Biochemist: The target is the ribonuclease VapC: MILADTSVWIDHFRQVDAELRTIIEHDRLLCHPAVVGELALGSLRDRERVITFLAAQRQAFVATHDEVMTMIDRHGIFSMGIGYTDAHLLASILLDRRAALWTKDKRLQAAAEKAGASLHKPAHPRN

The starting design is an 89-residue minibinder: GEEELDRKMGEVVREIREESRSESSTKEKMEELFRRFVGLLRELIEEKRKAGEMYDNPVLKKWVRIAYLYGVVEKYFTEEEREELREVI

Structure prediction before any mutation:
Amino acid sequence: MILADTSVWIDHFRQVDAELRTIIEHDRLLCHPAVVGELALGSLRDRERVITFLAAQRQAFVATHDEVMTMIDRHGIFSMGIGYTDAHLLASILLDRRAALWTKDKRLQAAAEKAGASLHKPAHPRN
Amino acid sequence: GEEELDRKMGEVVREIREESRSESSTKEKMEELFRRFVGLLRELIEEKRKAGEMYDNPVLKKWVRIAYLYGVVEKYFTEEEREELREVI
């Protein structure tokens, strides 16, 4: 299962990502409510259709605030330039070790490595 | 029992949090605290396995989730044990 972060979705909306499409078609996509929330605050084409689609997908385990804070303290993943949503995604991956995080943000990749959260390596990276 | 284990695990988690924020923290102190946490978790697991309550107990679920977030499940449990714990959460 692949949990795509906000950056992956934004790029996909600008130019369709063939790998993300394949992940969706093979029922390998995980969505996180925090990512949907970030997208909903942005400028989406077909906003209602996109939000409805993402809400209907398999949802990641969601950590509580206290659990996220516990994870941050435990792995020392502060002062690395990641946001609170990013921390929630890492917690979801740690709670579901069969899942992997897909992000284009190098800072979030570094935090994932430090926390021991699995990263998805795309087949055809564009940067 | 469960109530005593829950209290003891809460105390160890508080100690881990305090140690992780301490300027005098050492690897040895953290490792000792994680081993205590894992020891208590194993006692709780065994108690719930014997009672047939592994997959419907909120206290066990809480501490297994914390164990995953700590990274101690991958470090201290076998793959067979990890498969069992995945079904708890």
């Amino acid at each position: 299962m692949i949990l795509a972060d906000t950056s992956v979705w934004i790029d996909h909306f600008r130019q369709v990502d063939a790998e993300l499409r394949t992940i969706i078609e093979h029922d390998r996509l995980l969505c996180h409510p925090a990512v949907v929330g970030e997208l909903a605050l942005g400028s989406l084409r077909d906003r209602e259709r996109v939000i409805t689609f993402l809400a209907a997908q398999r949802q990641a385990f969601v950590a509580t605030h206290d659990e996220v804070m516990t994870m941050i303290d435990r792995h020392g993943i502060f002062s690395m330039g990641i946001g609170y949503t990013d921390a929630h995604l890492l917690a979801s991956i740690l709670l579901d070790r069969r899942a992997a995080l897909w992000t284009k943000d190098k800072r979030l990749q570094a935090a994932a490595e430090k926390a021991g959260a699995s990263l998805h390596k795309p087949a055809h990276p564009r940067n | 029992g469960e109530e005593e284990l829950d209290r003891k695990m809460g105390e160890v988690v508080r100690e881990i949090r305090e140690e992780s924020r301490s300027e005098s923290s050492t690897k040895e102190k953290m490792e000792e605290l994680f081993r205590r946490f894992v020891g208590l978790l194993r006692e709780l697991i065994e108690e719930k396995r014997k009672a047939g309550e592994m997959y419907d107990n909120p206290v066990l679920k809480k501490w297994v989730r914390i164990a995953y977030l700590y990274g101690v499940v991958e470090k201290y449990f076998t793959e067979e044990e990890r498969e069992e714990l995945r079904e708890v959460i």

How does it sit?

Structural biologist: Binder helix 3 lies at the center. Its Leu69 nestles against a largely hydrophobic target patch, flanked by its Arg65, Tyr68 and Tyr70. Helices 1 and 2 meet target Thr70, Asp73 and Arg74, while the binder's later helices approach target Arg97 and Arg98. These structures and all effects on binding are computed, with no experimental measurement behind them.

Biochemist: Binder Tyr70 rests against target Thr70 and Arg74. What would you expect Tyr70Gly to do to binding?

Structural biologist: Probably nothing, by the predictions, so the starting design stays. The ring's packing goes, as does binder Leu69's contact with target Leu94. The backbone hydrogen bond to target Arg74 survives, which may be why the ring is dispensable.

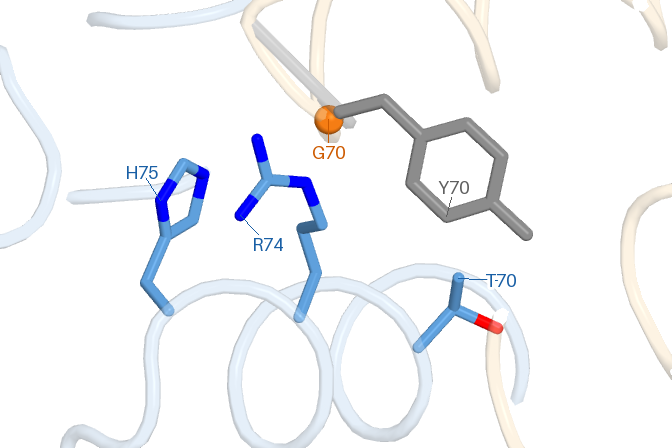
Tyr70Gly, with the old side chain gray, the new residue orange, and target Thr70, Arg74 and His75 blue. These views use one predicted model apiece and draw its polar contacts as dashes; a bond that most other predictions lack is treated as absent in the text.

Biochemist: Binder Leu69 touches target Glu67, Ala91, Leu94 and Leu95. Can Leu69Trp be regarded as beneficial?

Structural biologist: No, it is predicted to be highly detrimental. The binder no longer has a reliable placement, probably because the indole is too big for a hollow that fits leucine.

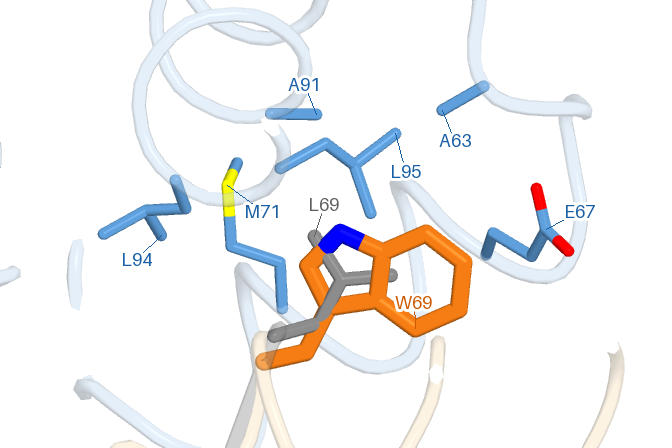
Leu69Trp among target Ala63, Glu67, Met71, Ala91, Leu94 and Leu95.

Biochemist: Binder Glu74, in helix 4, forms a salt bridge with target Arg97. Would Glu74Leu tighten or loosen the grip?

Structural biologist: Likely neither, as modeled, and it is not kept. Leucine still touches Arg97, but the bridge and binder Tyr68's backbone hydrogen bond to that arginine disappear. They seem to add little here.

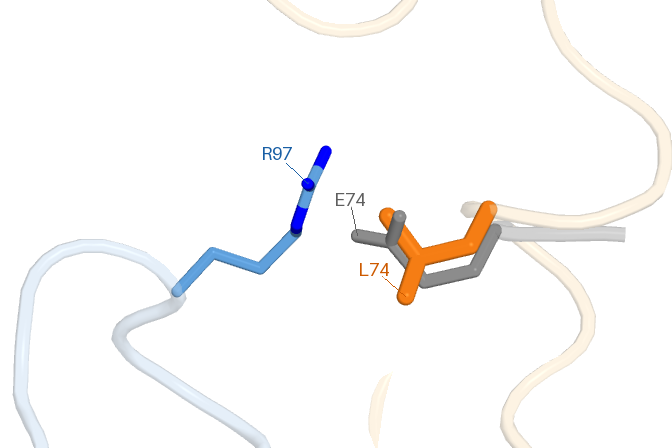
Glu74Leu beside target Arg97.

Biochemist: Binder Arg21 pairs with target Asp73. Binder Arg65 pairs with target Glu67, hydrogen-bonds to the Val62 backbone and touches Leu95. What should Arg21Asn+Arg65Leu do to binding?

Structural biologist: It is expected to weaken it greatly. No dependable bound arrangement emerges. Losing both salt bridges is a plausible cause, though this trial cannot separate the changes.

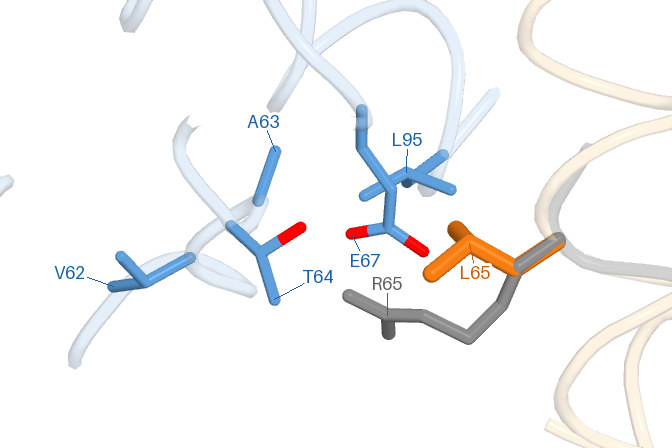
Arg65Leu, with the variant laid onto the earlier design's pose, near target Val62, Glu67 and Leu95.

Biochemist: Is Arg65Tyr alone beneficial, replacing that same partner of target Val62, Glu67 and Leu95?

Structural biologist: No, it is computed to be very harmful, again leaving the docking uncertain. Neither leucine nor tyrosine offers a positive charge, so I infer that the site needs arginine's combination of charge, reach and hydrogen bonding.

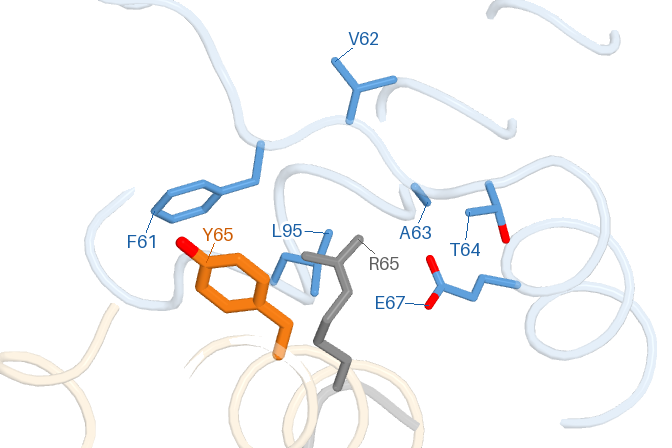
Arg65Tyr near target Phe61, Val62, Glu67 and Leu95.

Biochemist: Would Arg21Lys, at helix 1's bridge to target Asp73, tighten or loosen the hold?

Structural biologist: Neither, the predictions suggest, so we still have the starting design. Lysine makes no lasting target contact, which implies that this bridge is expendable and points toward binder Arg65 as the larger loss in the earlier pair.

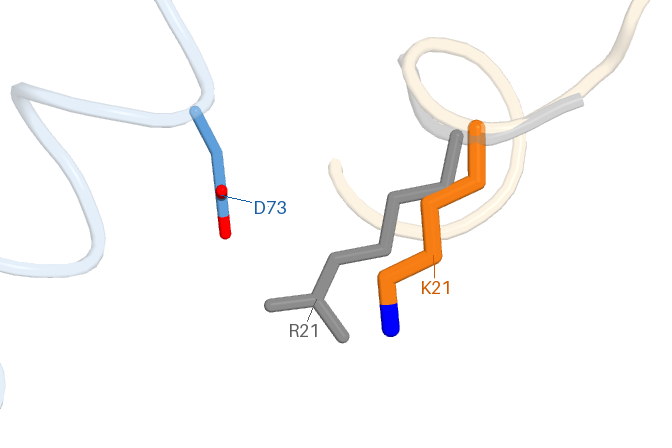
Arg21Lys near target Asp73.

Biochemist: Binder Tyr68 lies against target Leu95 and Arg97. What do you expect from Tyr68Lys?

Structural biologist: Much stronger predicted binding, making this the best design so far. Lysine keeps the Leu95 contact and the backbone hydrogen bond to Arg97 but stops packing against that arginine, while binder Ile89 gains contact with target Phe61. The binder's tail may settle better, though the contacts do not fully explain so large a gain.

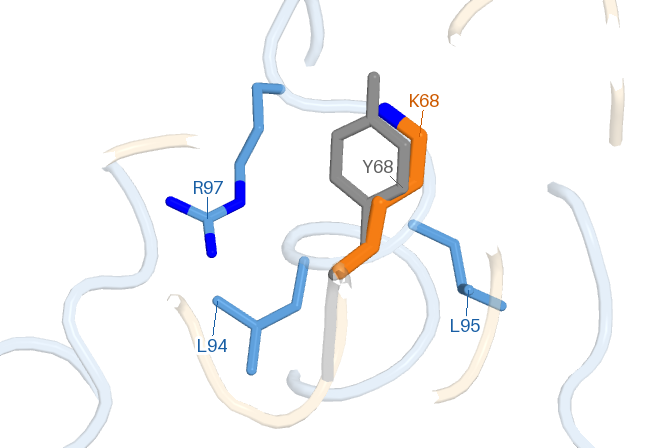
Tyr68Lys beside target Leu94, Leu95 and Arg97.

Biochemist: Binder Arg82, in helix 5, has no persistent target contact. Does Arg82Gln benefit engagement?

Structural biologist: No, it is predicted to be inconsequential and is left out. Glutamine does not engage the target either, presumably leaving the interface undisturbed.

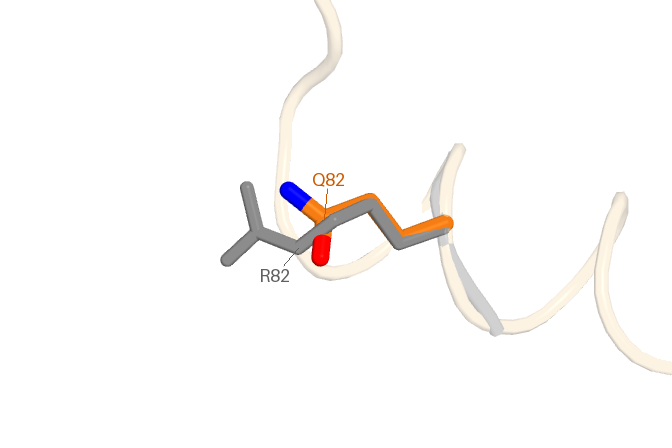
Arg82Gln, with no target residue close enough to draw.

Biochemist: Binder Lys68 touches target Leu95, and both it and binder Glu74 bond to target Arg97. Would Lys68Ile+Glu74Asn tighten or loosen the grip?

Structural biologist: Loosen it sharply, in the models. Isoleucine retains Leu95, but both positions let go of Arg97. A new hydrogen bond from binder Arg86 to the target Leu94 backbone does not compensate. Since losing Glu74 was tolerated earlier, I suspect the branched isoleucine, but asparagine could also unsettle its helix.

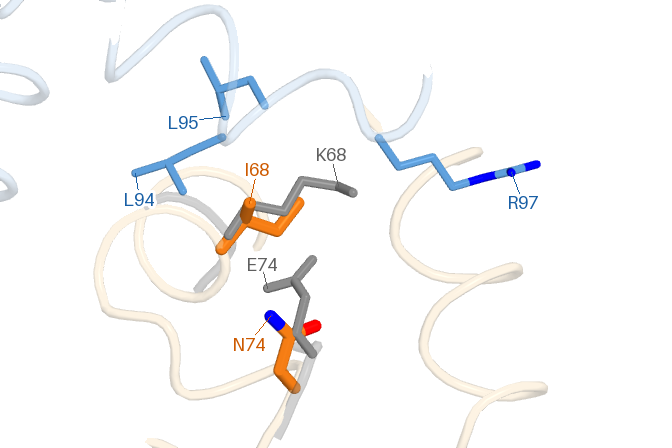
Lys68Ile+Glu74Asn near target Leu94, Leu95 and Arg97.

Biochemist: Back at binder Tyr70, against target Thr70 and Arg74, what would Tyr70Leu do?

Structural biologist: It is predicted to strengthen binding, and it joins Tyr68Lys in the best design so far. Leucine keeps the packing and backbone bond with Arg74 but releases Thr70. Binder Arg17 now leans on target Thr70 and Asp73, forming a salt bridge with the latter. Perhaps leucine makes room for Arg17 while preserving packing that glycine cannot supply.

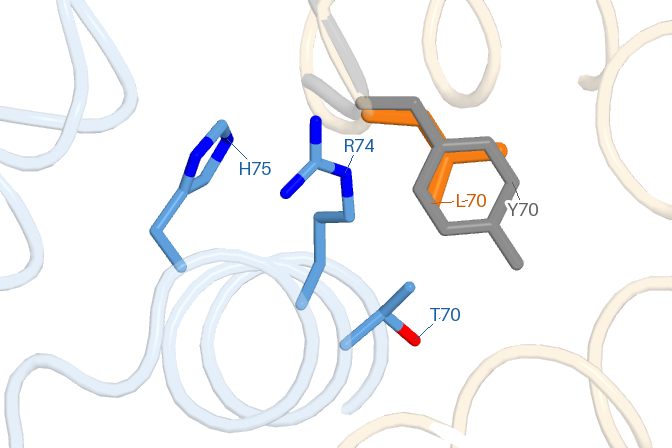
Tyr70Leu beside target Thr70, Arg74 and His75.

Biochemist: Binder Lys68 touches target Leu95, and binder Leu69 fills the hydrophobic patch, now including target Met71. Can Lys68Arg+Leu69Phe be considered beneficial?

Structural biologist: No, the modeled effect is severely detrimental. Phenylalanine adds target Ala63 to its contacts, and arginine adds Leu94 but comes close to the positive target Arg97. Binder Ile66 loses target Glu67, and binder Glu83 loses its bridge to target Arg98. Repulsion, crowding or both could be responsible.

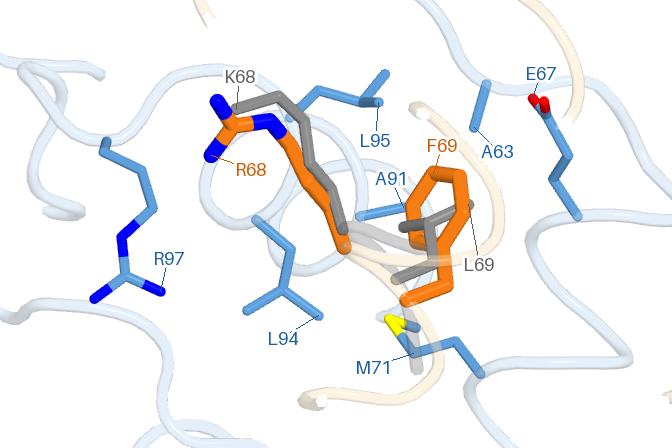
Lys68Arg+Leu69Phe among target Ala63, Glu67, Met71, Leu94, Leu95 and Arg97.

Biochemist: In binder helix 1, Ile16 grazes target Arg74 and Ser20 rests against it. Would Ile16Thr+Ser20Arg tighten or loosen the hold?

Structural biologist: Loosen it, by prediction. Threonine has no stable contact. The new arginine bonds to target Asp73 but also sits against the like-charged Arg74, while binder Arg17 loses its Asp73 bridge and Thr70 packing. The newcomer may simply displace a useful partner, although neither change is seen alone.

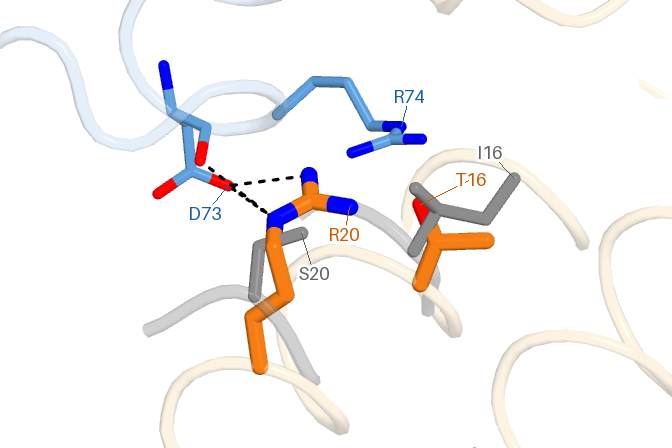
Ile16Thr+Ser20Arg near target Asp73 and Arg74.

Biochemist: Binder Arg82 still lacks a regular target partner. With Leu70 in the binder, what should Arg82Gln do?

Structural biologist: Again, no effect on binding is predicted, and it is not carried forward. Glutamine apparently remains outside the interface.

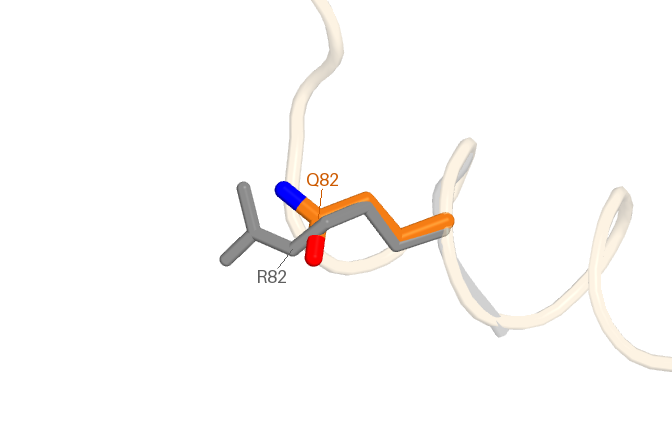
Arg82Gln, with no target residue near enough to show.

Biochemist: Binder Ile16 brushes target Arg74, and the terminal Ile89 lies on target Phe61 and Leu95. Is Ile16Tyr+Ile89Trp beneficial?

Structural biologist: No, it is expected to do great harm. Tyrosine packs against Arg74, and tryptophan keeps Phe61 but trades Leu95 for Asp96. Despite gains elsewhere, including a bridge from binder Glu87 to target Arg98, binder Arg17 and Arg21 lose packing around target Asp73. Either bulky ring might be shifting the binder.

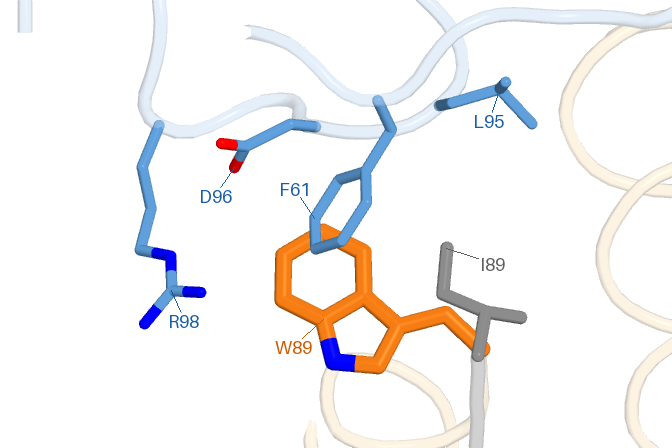
Ile89Trp near target Phe61, Leu95, Asp96 and Arg98.

Biochemist: Binder Phe34, in helix 2, touches target Arg74, and binder Arg86, in helix 5, lies against the like-charged target Arg98. Would Phe34Asp+Arg86Gln tighten or loosen the grip?

Structural biologist: Tighten it, the models indicate, so both enter the best design so far. Aspartate forms a salt bridge with Arg74. Glutamine hydrogen-bonds to the target backbone at Leu95 and Arg97 and touches Asp96. Binder Met30 also reaches target Arg74, and binder Glu79 pairs with target Arg97. Both changes plausibly suit these positive patches, but neither can be credited alone.

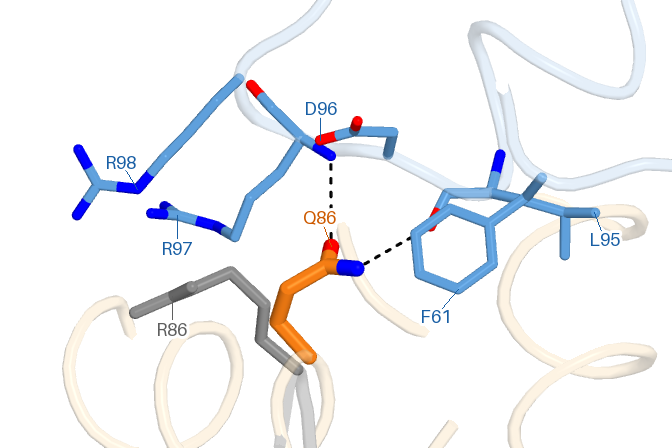
Arg86Gln near target Leu95, Asp96, Arg97 and Arg98.

Biochemist: Binder Lys68 now touches target Leu94 and Leu95, and binder Ile89 touches target Phe61 and Leu95. What would you expect of Lys68Phe+Ile89Leu?

Structural biologist: About the same predicted binding, so neither is kept. Leucine preserves isoleucine's contacts, while phenylalanine exchanges target Leu94 for Arg97, which binder Arg82 also approaches. A positive charge at binder position 68 therefore seems unnecessary in this setting.

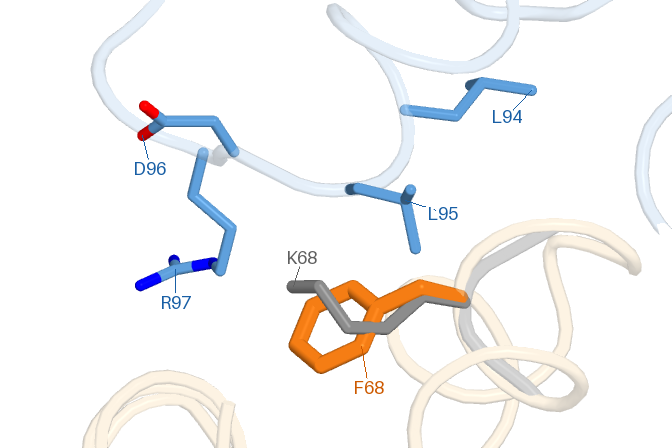
Lys68Phe beside target Leu94, Leu95, Asp96 and Arg97.

Biochemist: Which design comes out best overall?

Structural biologist: The one carrying Phe34Asp+Tyr68Lys+Tyr70Leu+Arg86Gln. Its interface is modeled with confidence, and it is predicted to bind far better than the start: GEEELDRKMGEVVREIREESRSESSTKEKMEELDRRFVGLLRELIEEKRKAGEMYDNPVLKKWVRIAKLLGVVEKYFTEEEREELQEVI

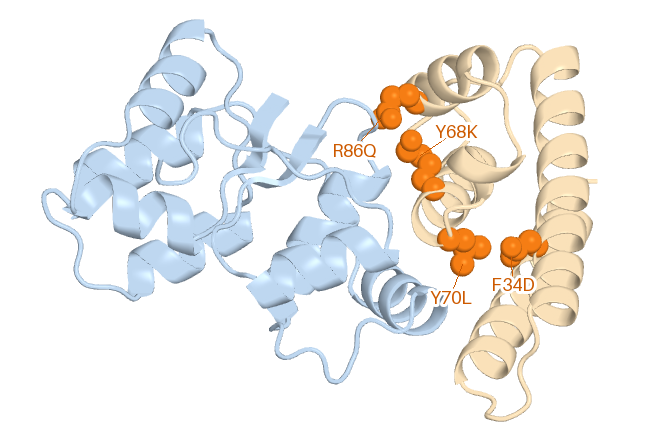
The whole final complex, with the target pale blue, the binder pale orange and side chains that differ from the start as orange spheres.

Biochemist: So what does this target want from a binder?

Structural biologist: The predictions favor two anchors on helix 3: arginine at 65 for target Glu67 and the Val62 backbone, and leucine at 69 for the patch around target Met71, Ala91, Leu94 and Leu95. Beside them, they favor leucine at 70 and lysine at 68, although phenylalanine at 68 is tolerated together with leucine at 89. An aliphatic side chain at 89 suits target Phe61 and Leu95.

Around that center, they favor matching the target's charges, with binder Arg17 facing target Asp73 and, taken as a pair, binder Asp34 facing target Arg74 and neutral Gln86 against the target loop bearing Arg97. They argue against replacing Arg65 or putting an aromatic ring at 69. Less certainly, because the evidence comes from paired changes, they discourage isoleucine at 68, large rings at 16 and 89, and new arginines beside the target's own.